Q: Which surface of the target does this antibody cover? The target is a response regulator transcription factor from an Anaerolineae bacterium, and the binder is an Fv, numbered straight along each chain.
Target: MSRARRWSEEVEKLWLNLTERERTAAKALANGLENKAIATAMVVNLRTTETHVSKILDKLCVDSRLQAALWVRDHLPESWWR
Starting VH and VL: VH: QVQLVQSGAEVKKPGSSVKVSCKASGGIISLYLISWVRQAPGQGLEWMGWIKHILGKQNYAQKFQGRVIITADESSNTAYMELNSLKSEDTAVYYCAKPMAPRYHGPDDDDDDDKDIWGQGTMVTVSS VL: DIVLTQTPLSLPVSLGDQASISCRSSQSLLSSDGNTYLHWYLQKPGQSPKLLIYKVSNRYSGVPDRFSGSGSGTDFTLKISRVEAEDLGVYFCSQTDPSRRWTFGAGTKLELK

Here is the predicted structure of the unmutated complex.
């Protein structure tokens, strides 16, 4: 069974529905960063990082940070998150 | 400000179907998780299902599985709930809602996902 | 599926009284993520339900501080310190978590004696 990657208008709308900081955190998740590293990179505290990750999970309707990371890697051009 | 405006009241015969609409203004329906909840006269609230159209995800309560169809149309900015094979016990007010996101921790930003928004309700009466 | 049992089903009060409404869940509502996804709604006559309390004890925007929620695991309580006329209506506990499946208690009608 194959999975098609799609850079569709729908994916772009969902991505833009994330806030700018949520998008930054989602890219960091796709690169495998843990929350402390994300907080350092974004120059925010750990609680703010946890809030961004939680909002991403809710907006993508996924159960885990791994699922969010995979969503980004599967649906967005590699140049957008790498 | 996001508002959910529902279609008008309907009177239906047993065995028929009803399709209730829920139009968003001030927001984009396909980006929201839209839940449908009904309330029979003098009774409590009963969840029917949800859709998040942009993700292609849907979920139905077991009681309504096979009878309910929840859809959304991006071009009209409208969600729909269709209930088939109507019976008299389906007489109820039907609500669409955009519930607050479950992991929400406070009102620190102007994110629609952090808001709890309900339509005004649609009365559906099923009688012979 | 989760069952929410509210008591009492009817709560007659005088204005200014304290009110207390109980909600019991058939299973623990504590999630593995550390959140407890128990919420409270008020439905006034002729209106849509309105969120009051989310995740046990957090007041939703615009909700007066006379409303408070407490509890853990399977047992939860909504308290109103001084009932006002605008507080009359039906109170529902509800459960929804990241699955977005939704369960409601049967409701407690807060009404004047």
């Amino acid at each position: 069974m194959s999975r098609a990657r799609r850079w569709s208008e729908e994916v772009e709308k969902l991505w833009l529905n994330l806030t700018e900081r949520e998008r930054t955190a989602a890219k960091a998740l796709a690169n495998g960063l843990e929350n402390k590293a994300i907080a350092t990179a974004m120059v925010v505290n750990l609680r703010t990082t946890e809030t961004h990750v939680s909002k991403i999970l809710d907006k993508l309707c996924v159960d885990s940070r791994l699922q969010a990371a995979l969503w980004v890697r599967d649906h967005l051009p590699e140049s957008w998150w790498r | 400000q996001v508002q959910l405006v529902q279609s008008g009241a309907e009177v239906k015969k047993p065995g028929s179907s009803v399709k209730v609409s829920c139009k968003a203004s001030g927001g984009i329906i396909s980006l929201y998780l839209i839940s449908w909840v009904r309330q029979a006269p003098g009774q409590g609230l009963e969840w029917m299902g949800w859709i998040k159209h942009i993700l292609g995800k849907q979920n139905y309560a077991q009681k309504f599985q096979g009878r309910v169809i929840i859809t959304a149309d991006e071009s009209s900015n409208t969600a729909y709930m269709e209930l088939n094979s109507l019976k008299s016990e389906d007489t109820a007010v039907y609500y669409c809602a955009k519930p607050m996101a479950p992991r929400y921790h406070g009102p620190d930003d102007d994110d629609d996902d952090d808001k709890d928004i309900w339509g005004q309700g649609t009365m559906v009466t099923v009688s012979s | 599926d989760i069952v929410l049992t509210q008591t009492p089903l009817s709560l007659p009060v005088s204005l200014g009284d304290q009110a207390s409404i109980s909600c019991r869940s058939s299973q623990s509502l504590l999630s593995s993520d550390g959140n407890t996804y128990l919420h409270w709604y008020l439905q006034k006559p002729g209106q849509s339900p309105k969120l009051l309390i989310y995740k046990v004890s957090n007041r939703y925007s615009g909700v007066p501080d006379r409303f408070s929620g407490s509890g853990s695991g399977t047992d939860f309580t909504l308290k109103i310190s001084r009932v006002e006329a605008e507080d009359l209506g039906v109170y529902f506990c509800s459960q929804t978590d990241p699955s977005r499946r939704w369960t409601f208690g049967a409701g407690t009608k807060l009404e004047l004696k």

A: It covers a mostly helical patch: target E10, K13, L14, N17, E22, S54, K55, L57, D58, K59 and L60, plus the loop residues C61, V62 and D63. The patch mixes charge with a small greasy area around L14, L57 and L60. VH does most of the work. CDR-H1 and CDR-H2 lie over K13, L14 and C61, while CDR-H3 reaches D58 and the lysines. VL adds R100. Structures and binding outcomes here are all computed, and none of them is an experimental result.

Q: So if I introduce L55Y in VH, does predicted binding go down?

A: Yes, it drops by a large margin, and the baseline stays as the starting design. L55 is in CDR-H2, where it rests against target L14, L60 and C61. The model can't place Y55 reliably, so its new contacts are unknown. Tyrosine is bulkier than leucine and carries a polar hydroxyl, which may suit this greasy spot poorly.

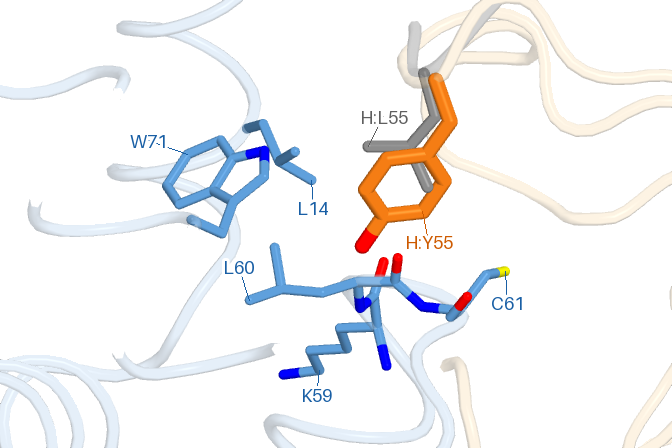
VH L55Y laid onto the earlier design's pose, with the old side chain gray, the new one orange and target residues L14, K59, L60, C61 and W71 blue. Throughout, dashed lines are the polar contacts of just the one model drawn; the text counts only contacts that most of the models share.

Q: My supervisor asked me to check P102F in VH. Is that version predicted to be a better binder than the baseline?

A: No, it's predicted to be a much poorer binder, so the baseline is unchanged. P102 sits in CDR-H3 and touches target D58. F102 has no dependable position in the model. Phenylalanine is larger and offers nothing to pair with an acid, so a poor fit beside D58 is a reasonable inference.

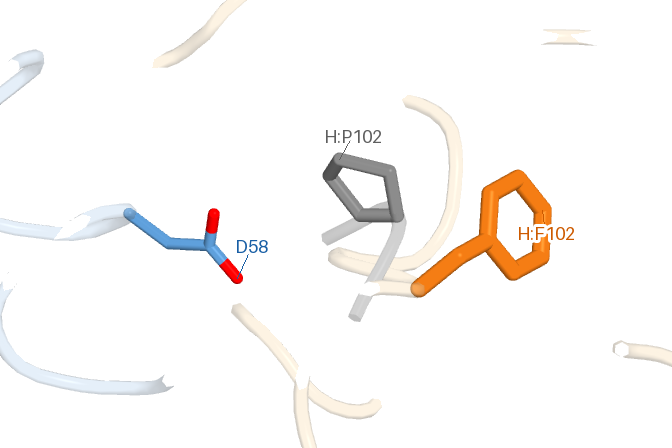
VH P102F beside target D58.

Q: Could I54V in VH together with R100N in VL cost the binder some of its predicted grip?

A: Yes, the predicted grip loosens greatly, and neither change is carried forward. In the baseline, VH I54 in CDR-H2 lies against target E10 and L14, and the side chain of VL R100 in CDR-L3 hydrogen-bonds to the backbone of D58. Neither V54 nor N100 is placed with confidence. Both new side chains are smaller, and N100 also lacks arginine's charge, but this design can't say which change does the damage.

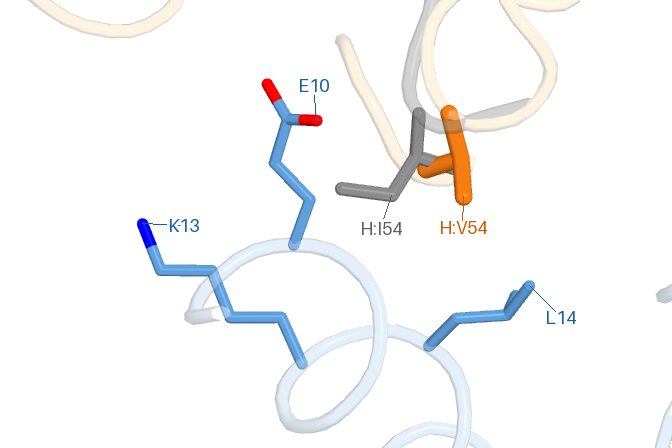
VH I54V laid onto the earlier design's pose, near target E10, K13 and L14.

Q: What about R103T with D109L, both in VH? Do they tend to improve or spoil predicted binding?

A: They tend to spoil it, severely, and the baseline stays put. Both residues are in CDR-H3. R103 touches target S54, L57 and D58, forms a salt bridge with D58, and hydrogen-bonds to D58 through its own backbone. D109 forms a salt bridge with target K55, though it also sits near the like-charged E22. T103 and L109 are both uncertain in the model. Each change removes a charge that had an opposite partner, which may matter, but the two effects can't be separated.

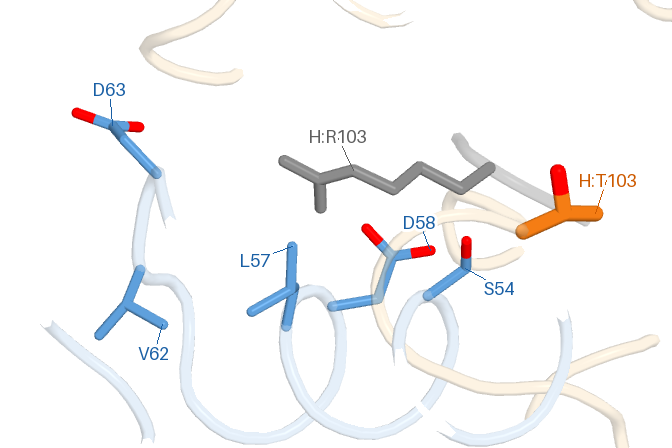
VH R103T laid onto the earlier design's pose, near target S54, L57, D58, V62 and D63.

Q: Would you keep R100Y in VL or drop it?

A: Drop it; predicted binding suffers, though less drastically than in the designs above. This change stands alone, so the loss belongs to position 100. The R100 side chain hydrogen-bonds to the backbone of target D58, and the model finds no trustworthy place for Y100. Tyrosine is uncharged, so it probably suits this acidic neighbourhood less well.

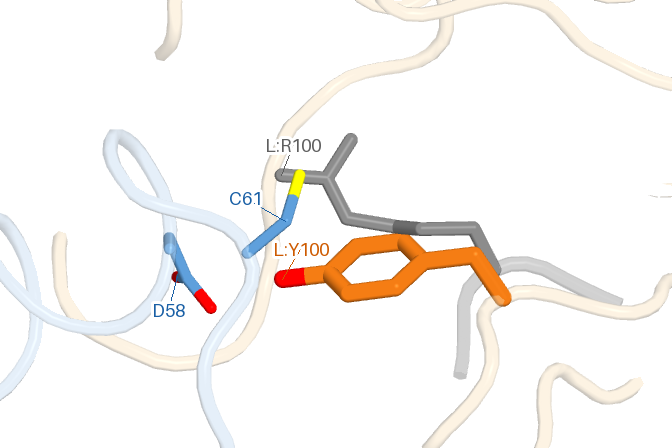
VL R100Y laid onto the earlier design's pose, near target D58 and C61.

Q: I'm tempted to drop L31I in VH from the panel. Would that mean missing a better binder?

A: No, it's predicted to bind about the same, and the baseline keeps L31. This CDR-H1 residue rests on target K13 and N17, and I31 touches the same two residues. Leucine and isoleucine are equally greasy and nearly the same size, which probably explains the even result.

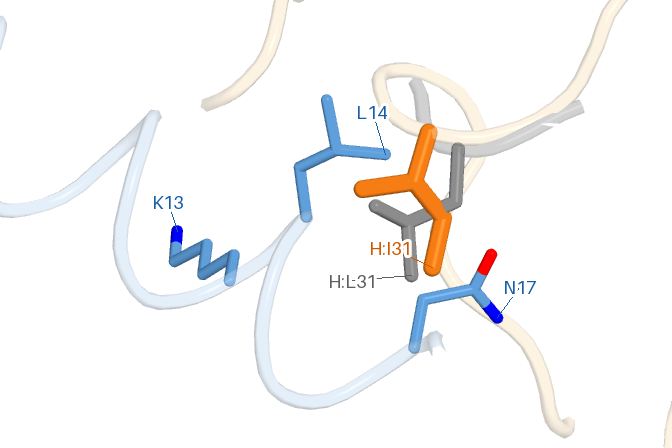
VH L31I near target K13, L14 and N17.

Q: If I introduce I54P in VH, does predicted binding go down?

A: Yes, it falls a long way, and I54 stays. Here the position is tested alone. I54 covers target E10 and L14, whereas P54 can't be placed with confidence. Proline has a smaller, more rigid side chain, so it may fill the space over L14 less well.

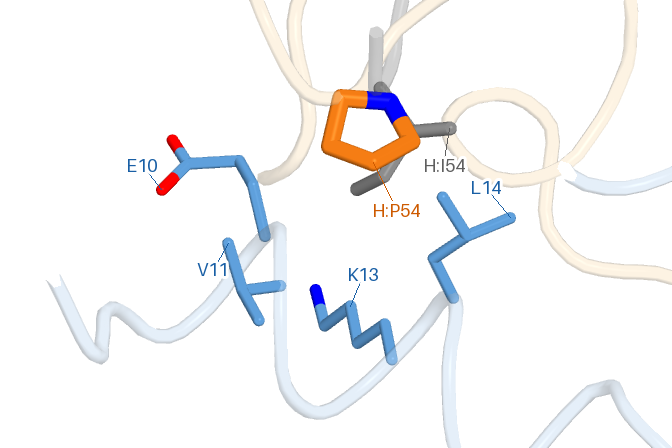
VH I54P near target E10, V11, K13 and L14.

Q: Is the version with H53R and P107G, both in VH, predicted to be a better binder than the baseline?

A: Yes, it's the better binder by prediction, and both changes join the baseline. H53, in CDR-H2, had no steady contact with the target, and R53 comes only loosely near E10. Position 107, in CDR-H3, has no steady contact before or after. Arginine's positive charge suits an acidic neighbour, but the two changes came together, so neither can claim the gain.

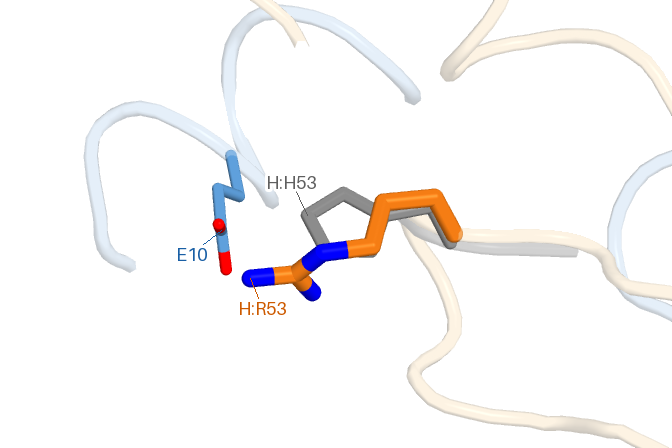
VH H53R near target E10.

Q: Could H105A in VH cost this new baseline some of its predicted grip?

A: No, the predicted grip tightens, and H105A is carried forward. That is surprising from the contacts alone. In the current baseline H105, in CDR-H3, touches and hydrogen-bonds to target T51, while A105 only grazes R47. A visible hydrogen bond is lost and the prediction still improves, so the contacts don't explain this result.

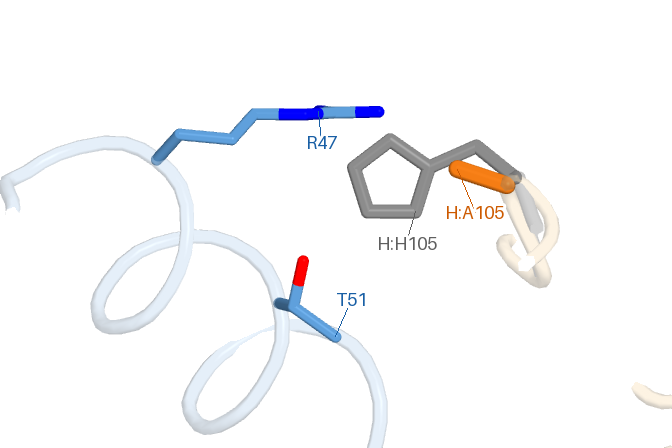
VH H105A near target R47 and T51.

Q: Does R103H in VH, made alone, tend to improve or spoil predicted binding?

A: It tends to spoil it, by a wide margin, so R103 stays. In the present baseline, R103 keeps its contacts with S54, L57 and D58, its salt bridge and its backbone hydrogen bond to D58, and its side chain also hydrogen-bonds to the backbone of target V62. H103 isn't positioned reliably. Histidine is shorter and often uncharged, so it probably can't replace all of that.

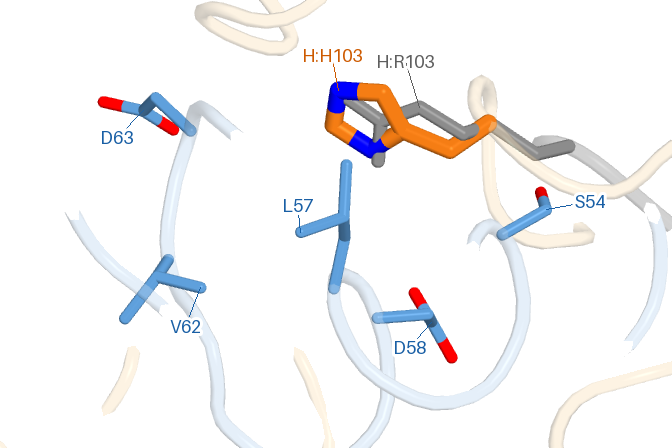
VH R103H near target S54, L57, D58, V62 and D63.

Q: Would you keep P102K in VH or drop it?

A: Drop it; predicted binding suffers badly. P102 touches target D58, and a lysine there might be expected to pair with the acid, yet the model gives K102 no secure position. Like F102, K102 is larger than proline, so limited room is a plausible common reason.

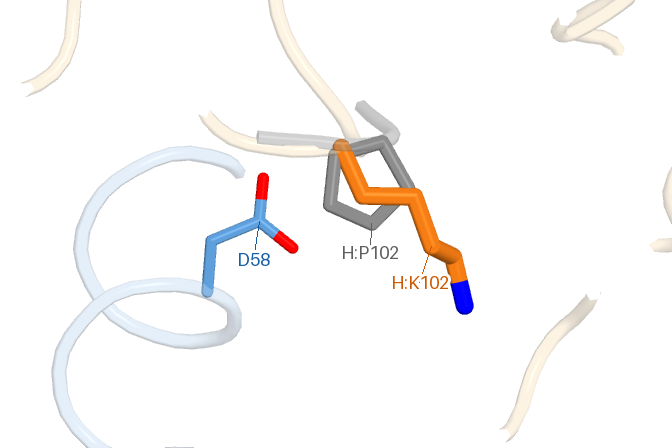
VH P102K near target D58.

Q: I'm tempted to drop the design that pairs P102K with R103H in VH. Would I miss a better binder?

A: No, drop it; predicted binding declines sharply, and the baseline holds. P102's contact with target D58 and R103's whole set of contacts are both put at risk, and neither new residue is placed with confidence. Each change was also strongly unfavourable alone, and pairing them brings no rescue.

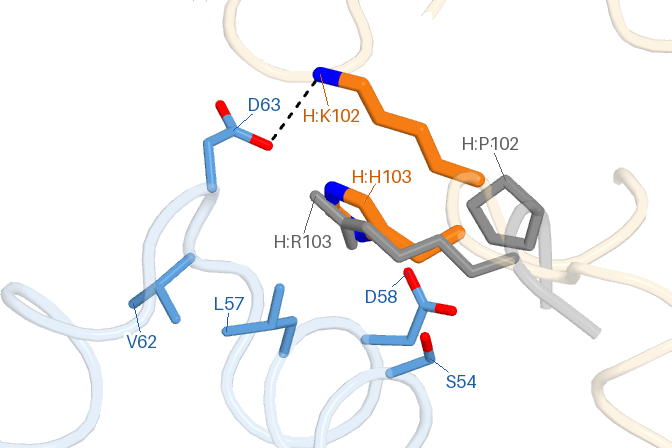
VH P102K and R103H near target S54, L57, D58, V62 and D63.

Q: If I introduce K57P and R103K in VH, does predicted binding go down?

A: Yes, it drops heavily, and neither change is kept. The K57 side chain, in CDR-H2, hydrogen-bonds to the backbone of target C61, which proline's side chain can't do. K103 keeps the positive charge of R103, but neither new residue has a reliable placement. How much each change contributes remains open.

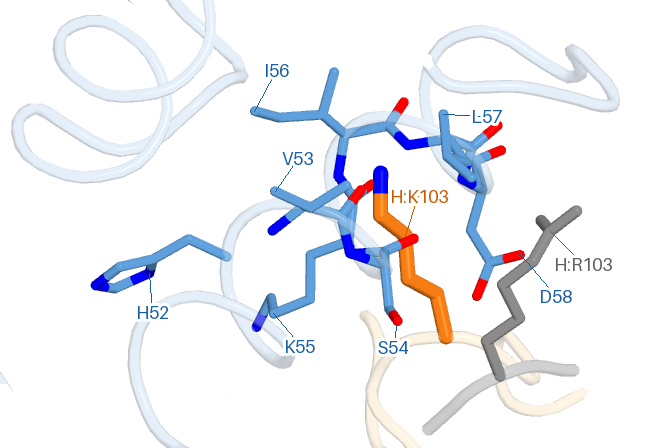
VH R103K laid onto the earlier design's pose, near target H52, V53, S54, K55, I56, L57 and D58.

Q: Is the G106P version, in VH, predicted to be a better binder than the baseline?

A: No, it's predicted to be a poorer one, so G106 stays. This CDR-H3 glycine has no steady target contact, and P106 gains only a faint one with T51. The contacts don't account for the loss. Proline is much stiffer than glycine, so it may restrict the loop.

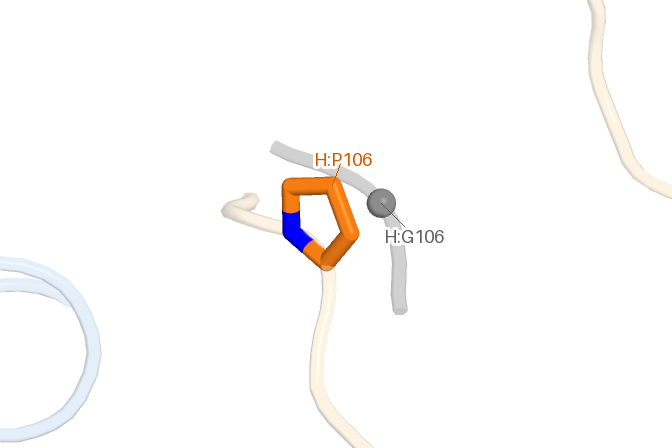
VH G106P, with no target residue close enough to be drawn.

Q: Could I28D in VH cost the binder some of its predicted grip?

A: No, the predicted grip tightens, and I28D joins H53R, P107G and H105A in the baseline. I28, in CDR-H1, had no steady target contact, while D28 forms a salt bridge with target K13. Opposite charges meeting there is the likely reason.

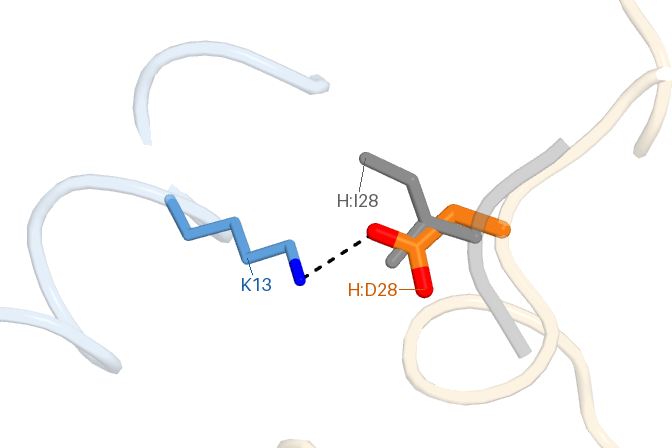
VH I28D near target K13.

Q: On that baseline, does R103H with D109P, both in VH, tend to improve or spoil predicted binding?

A: It tends to spoil it, by a large margin. This time H103 is placed: it still touches S54 and D58, but loses L57, the salt bridge and the hydrogen bonds. D109 has no steady contact in this baseline, and P109 has none either. Elsewhere, VH W50 gains contact with C61. VL R100 gains a salt bridge with D58, and its side-chain hydrogen bond moves from the backbone of D58 to that of L57. Those gains don't offset the loss, and the pair leaves the blame unassigned.

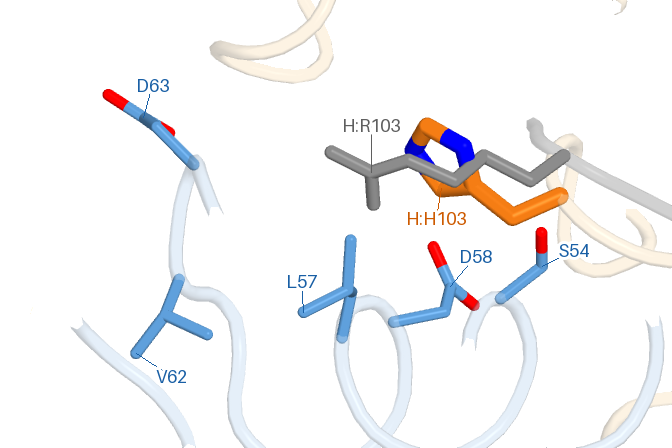
VH R103H near target S54, L57, D58, V62 and D63.

Q: Would you keep R103H alone on this same baseline, or drop it?

A: Drop it; predicted binding again suffers greatly. H103 touches S54 and D58 and hydrogen-bonds to D58 through both side chain and backbone, but the salt bridge, the L57 contact and the V62 hydrogen bond are gone. The VL R100 side chain now hydrogen-bonds to the backbones of L57 and V62 and touches C61, giving up its bond to D58's backbone. The lost salt bridge is a likely part of the cost.

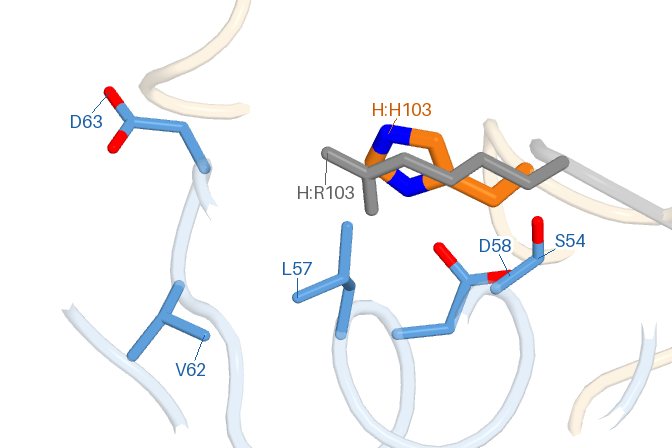
VH R103H, on the baseline with I28D, near target S54, L57, D58, V62 and D63.

Q: I'm tempted to drop A101P in VH. Would that mean missing a better binder?

A: No, drop it; predicted binding declines strongly. A101, in CDR-H3, touches target D58, and so does P101, so the listed contacts don't explain the fall. Proline's stiffness may disturb the loop, though that is only an inference.

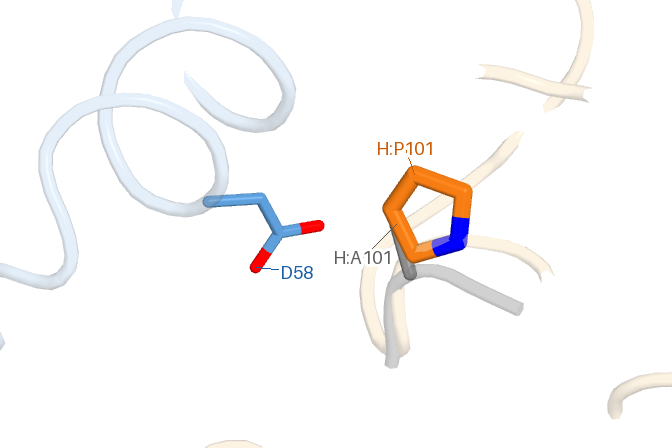
VH A101P near target D58.

Q: Which design is best overall, then?

A: The baseline carrying I28D, H53R, H105A and P107G, all in VH. It is predicted to bind far better than the starting design. In its modelled complex, R53 now forms a full salt bridge with target E10, alongside the one between D28 and K13.
Final VH and VL: VH: QVQLVQSGAEVKKPGSSVKVSCKASGGDISLYLISWVRQAPGQGLEWMGWIKRILGKQNYAQKFQGRVIITADESSNTAYMELNSLKSEDTAVYYCAKPMAPRYAGGDDDDDDDKDIWGQGTMVTVSS VL: DIVLTQTPLSLPVSLGDQASISCRSSQSLLSSDGNTYLHWYLQKPGQSPKLLIYKVSNRYSGVPDRFSGSGSGTDFTLKISRVEAEDLGVYFCSQTDPSRRWTFGAGTKLELK

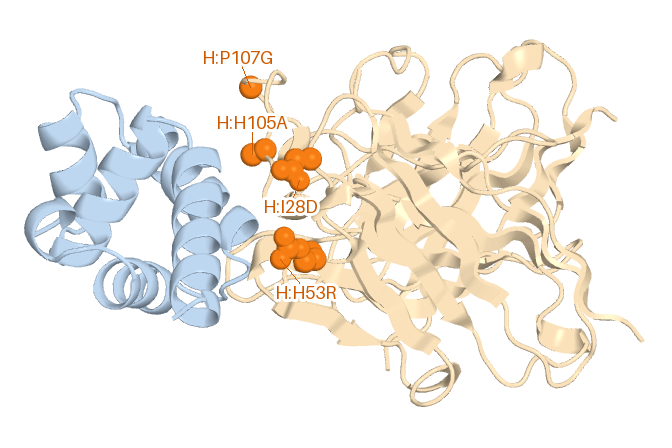
The whole final complex, with the target pale blue, the binder pale orange and the side chains that differ from the start as orange spheres.

Q: What does this target want from a binder?

A: The predictions favor charge matched to charge around a small greasy centre. Near target K13, they favor an acid at VH 28, with E74 also pairing there. Near E10, a positive residue at VH 53 looks suitable, though its benefit was never separated from P107G. Over L14, L60 and C61, keep leucine at VH 55 and isoleucine at VH 54; at VH 31, leucine and isoleucine serve equally.

D58 is the centre of the CDR-H3 contact. Keep arginine at VH 103: histidine alone fails in the predictions, and threonine and lysine fared badly only in company with other changes. Keep VH 102 as proline, since both larger replacements lose heavily, and keep alanine at VH 101. VL 100 favors arginine over tyrosine. VH D111, D113 and D114 sit against the lysines K55 and K59, but no change tests them, and D111 also lies near the like-charged E22.

Avoid adding proline at VH 54, 101 or 106; at 57 and 109 the evidence is tangled with changes at R103. Finally, don't judge by contact alone: H105A gives up a hydrogen bond and is still predicted to bind better.